Interviewer: A tryptophan stands out among the strands that form the site on our target, a DUF1579 domain-containing protein. The binder is a helical minibinder of 66 residues.

The target: MRNKSLDLLNPYIGKWKTEGLTMLGDIITGTDTYEWVDGGFFLKHQVDLMRGDKTIRSLEITHYDDMEEVFRSQSFDNEGCISISTLKIYDDIILIFADNERFKGNFKTNTIEGTWEQFDGKNWVQWMDIKLTRIYL

The starting binder: ELTPDEHWDLHELAVQLRAAIQARDKEAFAAAYRRSEELKRRFPSPELFFRELARPIEEVFGRAER

Modelled complex:
């Protein structure tokens, strides 16, 4: 049976215009697209971004871990890297934990805003601010 | 059940501990230990604190092995 916690991902479904800025001054632009894989057990997330002049493309698949009661994501990018993260949703607050990186953000009906932090070996450093705005089509 | 802030802070502590242990840095470990004592006081009991810390510890230390 499909876990009802997956319904927490429904508000993400659709296409989003993505804007951001890194601490080095690189401008982030592009889109993030979320859709259910047929069956409704897996969330597909397509990343199509530019960071400065660098192309960022990735496919991310998210599922719910019933035992640990957390979302788990696996991402495959255009440099051949595979990344693993966990995601927890608390009402309008989103936490994402990856290796040496983490995200805290707020979800509203038409926007997602937050900050990525990077661990430099000693401190967590804010390195990128991101805003997603829903595209109506 | 953890609040978002508790989850955030426990994960930070887990990463702090991993980094200090990997670097064999006594000062960093002492700082992590002090942070753990601060966080522990926010929990109803030490038992609950350590149970909730075990999850991010497993994730952070397990991820480092990959």

How do they meet?

Designer: That tryptophan, Trp124, touches His11, Glu12 and Val15 on the binder's first helix, while the third helix reaches the target's Thr86. Every structure and effect here comes from a computed prediction of the interface, not a measurement.

Interviewer: Take the binder swaps H7E/R63M. His7 touches the target's Lys88, Leu95 and Phe97 and hydrogen-bonds to Tyr90; Arg63, on the third helix, grazes its Ile84. Does predicted binding match, exceed or fall short of the start?

Designer: It exceeds it, so this becomes the template, the design we build on. Glu7 keeps the hydrogen bond and adds a salt bridge to Lys88, while Met63 lies against the target's Ile84, Ser85, Ala98 and Asp99. Charge pairing, fuller packing or both may help.

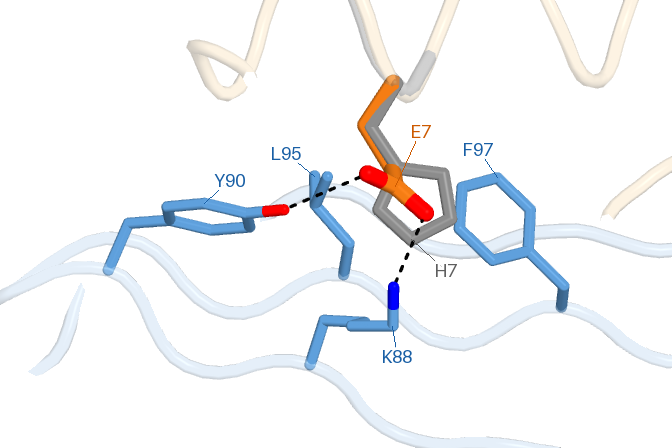
H7E beside the target's Lys88, Tyr90, Leu95 and Phe97, with the old side chain gray, the new one orange and target residues blue. Each close-up shows one of several predicted models, with close polar atoms joined by dashes; the text goes by what most predictions agree on, which may be fewer bonds.

Interviewer: E7G/R18Y/R66S replaces that glutamate; Arg18, which salt-bridges the target's Asp99 and hydrogen-bonds to Asn100; and terminal Arg66, which touches its Ile84. Is this a stronger predicted binder than the template?

Designer: No, far weaker, with no reliable placement. Glycine and tyrosine cannot make the old salt bridges, and glycine may loosen the helix, but the effects are inseparable.

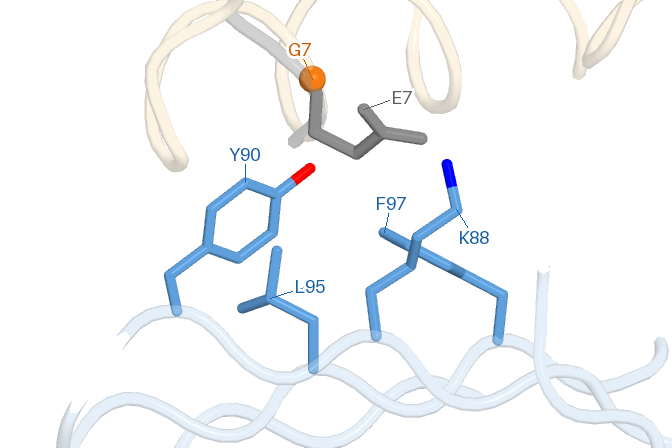
E7G laid onto the earlier pose, with the target's Lys88, Tyr90, Leu95 and Phe97.

Interviewer: L2K/E7D/R18L changes both salt-bridging residues again, plus Leu2, a loop residue brushing the target's Tyr90. Which is expected to bind more tightly, this design or the template?

Designer: The template. Asp7 still bonds to the target's Lys88 and Tyr90 but misses Leu95 and Phe97, while Lys2 and Leu18 make no lasting contact. Aspartate's shorter reach may be part of the cost.

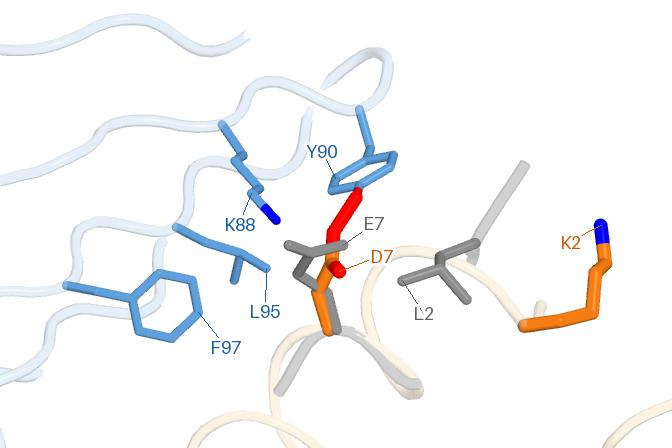
E7D and L2K with the target's Lys88, Tyr90, Leu95 and Phe97.

Interviewer: H11M/R18W changes Arg18 along with His11, which rests on the target's Phe97 and Trp124. Does that tend to improve or spoil modelled binding?

Designer: It spoils it badly, leaving the binder's position uncertain. Losing a ring between aromatic neighbours could matter, as could putting a bulky tryptophan beside a polar loop.

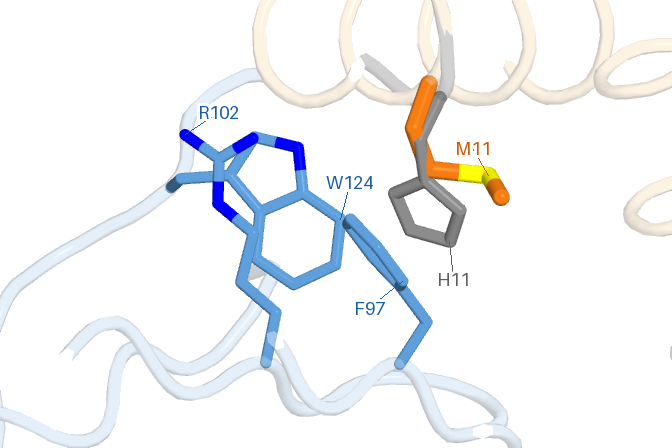
H11M with the target's Phe97, Arg102 and Trp124.

Interviewer: Consider P4V/W8D. Pro4 touches the target's Tyr90 and Ile93. Trp8 lies against its Leu95, Phe97, Arg102, Phe103 and Lys104, with a backbone hydrogen bond to Arg102. Does predicted binding hold, rise or fall?

Designer: It falls steeply, and no dependable pose emerges. A small charged aspartate probably cannot fill the tryptophan's broad, partly nonpolar seat, though P4V may contribute.

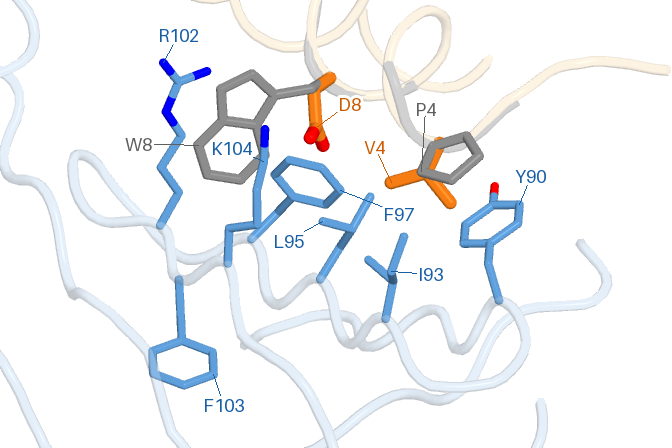
W8D and P4V laid onto the earlier pose, with the target's Tyr90, Leu95, Phe97 and Arg102.

Interviewer: R55K/G62E alters the third helix, where Arg55 skims the target's Glu68 and Gly62 has no regular partner. Is the design predicted to be stronger?

Designer: Yes, stronger, and it becomes the template. Neither new residue makes a steady contact, and the binder's Arg66 leaves the target's Ile84, so contacts don't explain the gain. Replacing glycine might stabilize the helix.

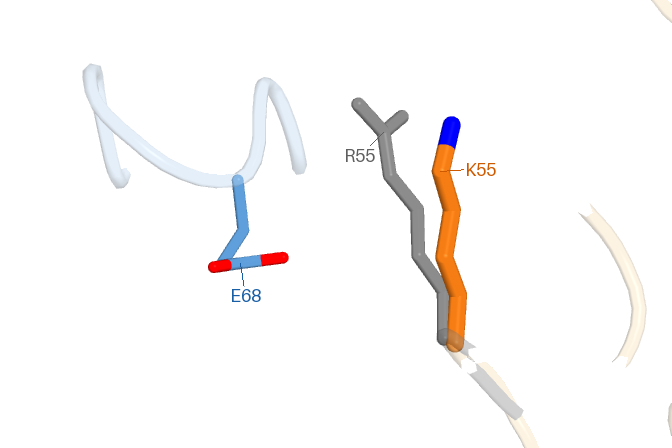
R55K with the target's Glu68.

Interviewer: H11F/Q16E replaces the histidine against the target's Phe97 and Trp124, and a glutamine with no lasting contact. Which should bind more tightly, variant or template?

Designer: The template, by a wide predicted margin. The variant has no trustworthy pose, so contacts cannot tell us whether the larger ring or the added charge is responsible.

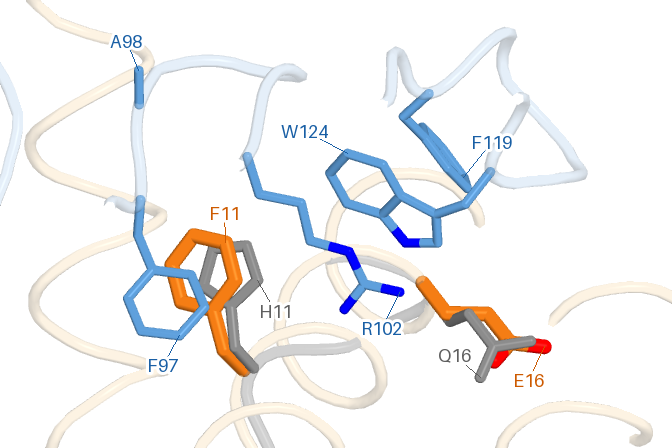
H11F and Q16E laid onto the earlier pose, with the target's Phe97, Arg102, Phe119 and Trp124.

Interviewer: P4V/E7H/E12Q changes the proline on the target's Tyr90, the glutamate paired with its Lys88, and Glu12, which salt-bridges its Arg102 and touches Trp124. Does computed binding improve or suffer?

Designer: It suffers greatly, with no clear placement. Removing both salt bridges is a plausible cause. However, the starting binder docks with His7, which casts suspicion on the other swaps or the combination.

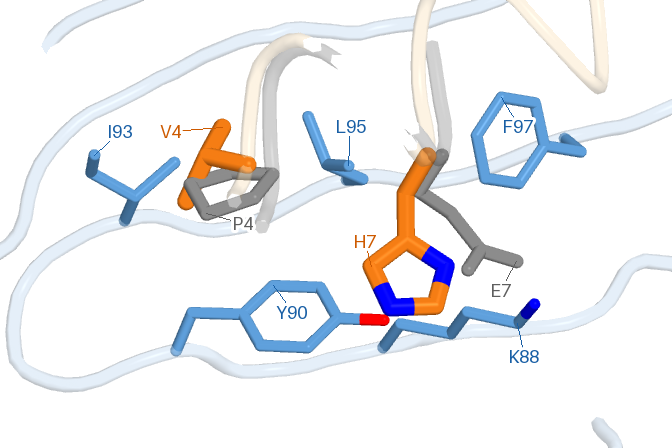
E7H and P4V with the target's Lys88, Tyr90, Ile93, Leu95 and Phe97.

Interviewer: E1I/L2M/W8F changes two loop residues that graze the target's Tyr90, and the tryptophan seated between its Leu95 and Lys104. Does predicted binding match, exceed or fall short of the template's?

Designer: It falls far short, and the pose is unresolved. Phenylalanine is aromatic but smaller than tryptophan and lacks its ring NH, so aromaticity alone may not suffice. The loop swaps could also matter.

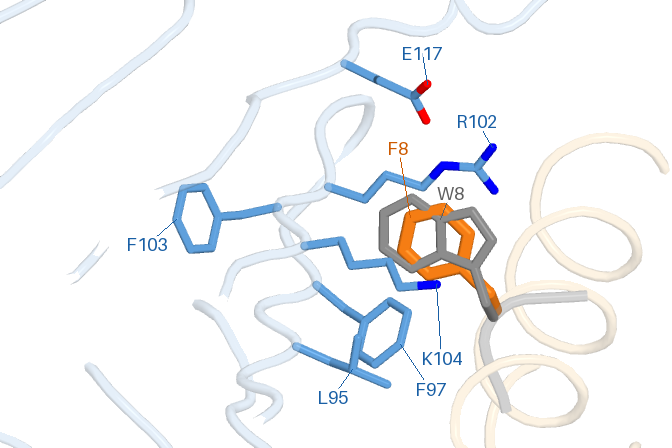
W8F with the target's Leu95, Phe97, Arg102, Phe103 and Lys104.

Interviewer: H11F/A19S changes His11, on the target's Phe97 and Trp124, and Ala19, on its Phe119. Is this a stronger modelled binder?

Designer: No, much weaker. The binder docks differently, with Phe11 against the target's Leu95 and Lys104 and Ser19 hydrogen-bonded to its Asp91. That suggests the original fit is disturbed.

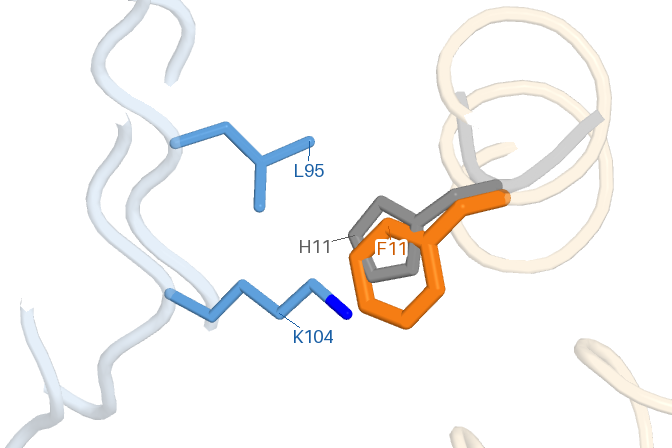
H11F with the target's Leu95 and Lys104, the old binder laid onto the new pose.

Interviewer: H11F/F29Y pairs the same histidine swap with one on the second helix, where Phe29 has no steady target contact. Which side does the binding prediction favor?

Designer: The template, strongly. Again the pose shifts and Phe11 meets the target's Leu95 and Lys104, while Tyr29 finds no partner. The shared swap may encourage this shift, though it never appears alone.

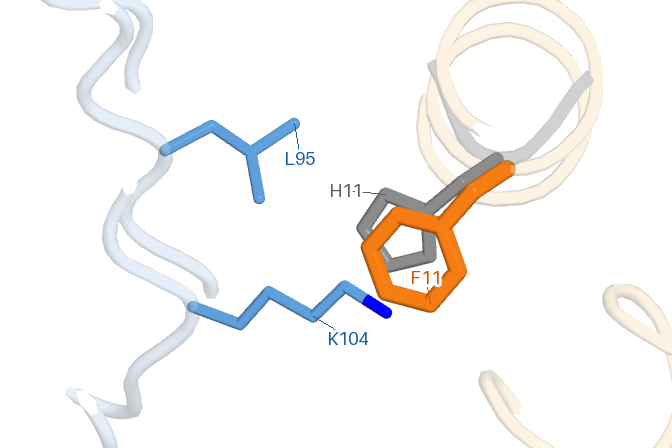
H11F near the target's Leu95 and Lys104, with the old binder overlaid on the new pose.

Interviewer: R18Q/E59D replaces the arginine bonded to the target's Asp99 and Asn100, and Glu59, which touches and hydrogen-bonds to its Thr86. Does that improve or spoil expected binding?

Designer: It seems to do neither, so the template stays. Gln18 loses those bonds, Asp59 salt-bridges the target's Arg72, and the binder's Glu58 nears the target's like-charged Glu68. Gains and losses may cancel, or Arg18 may contribute little.

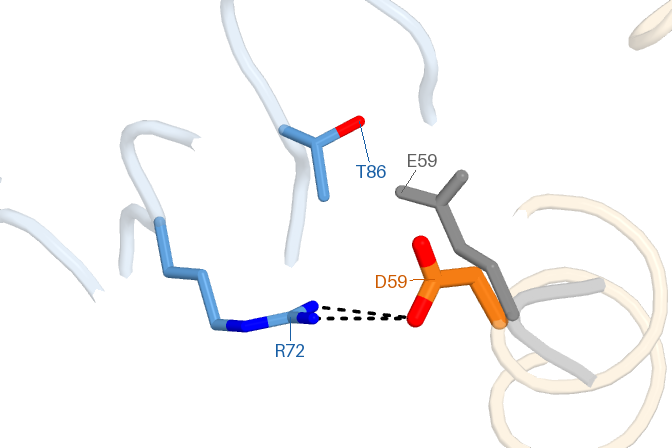
E59D with the target's Arg72 and Thr86.

Interviewer: L2I/E7N/R18L changes the leucine brushing the target's Tyr90 and the partners of its Lys88 and Asp99. Does predicted binding hold, rise or fall?

Designer: It falls sharply, without a credible pose. The similar design with Asp7 and Leu18 stays docked, hinting that negative charge at position 7 matters, although position 2 differs too.

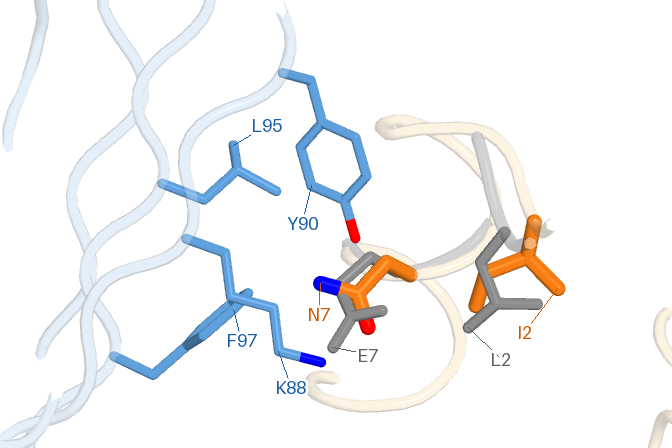
E7N and L2I laid onto the earlier pose, with the target's Lys88, Tyr90, Leu95 and Phe97.

Interviewer: E59F/M63F replaces the glutamate on the target's Thr86 and the methionine on its Ile84, Ser85, Ala98 and Asp99. Is computed binding stronger?

Designer: No, weaker. Phe59 spreads over the target's Ile84, Ser85, Thr86, Phe97 and Ala98 but loses the hydrogen bond, and Phe63 misses Ser85. Rigid rings may suit this partly polar patch less than flexible chains do.

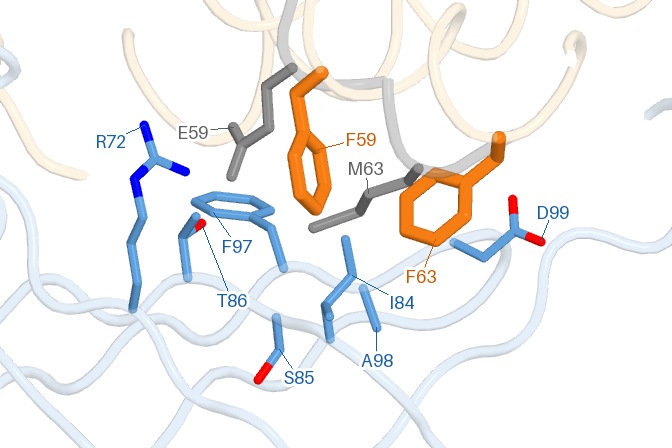
M63F and E59F with the target's Ile84, Ser85, Thr86, Phe97, Ala98 and Asp99.

Interviewer: A19S/A23G changes the alanine on the target's Phe119 and another on the first helix with no regular contact. Which is predicted to bind more tightly, this design or the template?

Designer: Neither; they look equivalent, and the template stays. Ser19 still touches Phe119 and adds a hydrogen bond to the backbone of the target's Gly121. That bond may merely repay the cost of shedding water, or Gly23 may offset it.

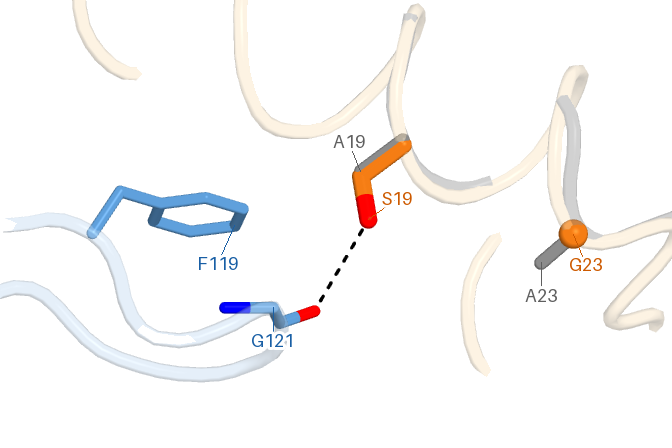
A19S and A23G with the target's Phe119 and Gly121.

Interviewer: In E1M/H11F/P56R, the outgoing Glu1 grazes the target's Tyr90, His11 rests on its Phe97 and Trp124, and Pro56, in the third helix, has no steady contact. Does modelled binding improve or suffer?

Designer: It improves, making this the template. Phe11 keeps both aromatic neighbours and adds the target's Arg102. The binder's Leu2 gains a backbone hydrogen bond to Tyr90, and its Lys55 salt-bridges the target's Glu68. Met1 has no lasting contact, and Arg56 sits near the target's like-charged Lys88. Removing a helical proline might let the binder accommodate Phe11, but no swap can take sole credit.

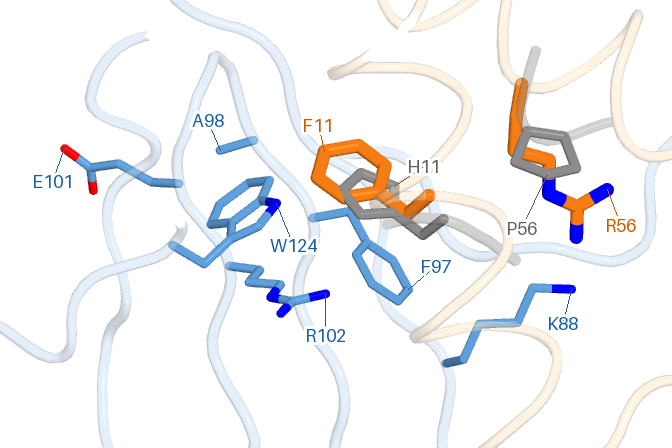
H11F and P56R with the target's Lys88, Phe97, Arg102 and Trp124.

Interviewer: Which design comes out best overall?

Designer: That one, carrying E1M/H7E/H11F/R55K/P56R/G62E/R63M. It is predicted to bind far better than the start, with a confidently modelled interface.

Its sequence: MLTPDEEWDLFELAVQLRAAIQARDKEAFAAAYRRSEELKRRFPSPELFFRELAKRIEEVFEMAER

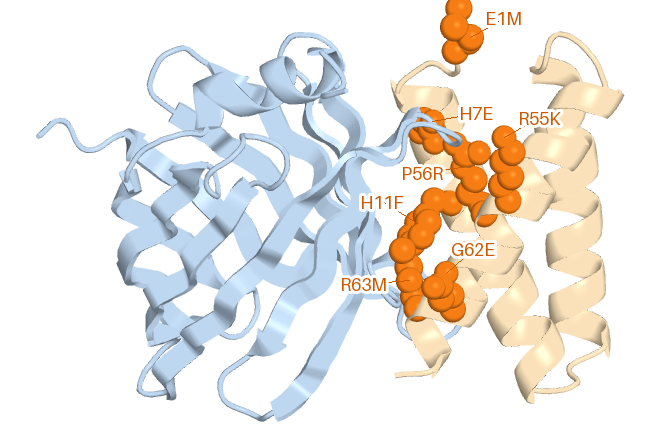
The whole final complex, target pale blue and binder pale orange, with side chains that differ from the start as orange spheres.

Interviewer: What does this target want from a binder?

Designer: The predictions favor a first helix that covers the target's Leu95, Phe97, Phe119 and Trp124, using tryptophan at position 8, a ring at 11, valine at 15 and something small at 19. Around that core, the binder's Glu7 and Glu12 pair with the target's Lys88 and Arg102. Its Arg18 pairs with the target's Asp99 but appears replaceable in at least one combination.

On the third helix, they favor an acid at 59 near the target's Arg72 and Thr86, and a flexible methionine at 63 against its Ile84 and Ala98.

They disfavor designs that shrink Trp8, shorten or neutralize Glu7, or put phenylalanine at both 59 and 63, although each lesson comes from combined swaps. Phenylalanine at 11 calls for particular care: the predictions favor it only alongside E1M/P56R.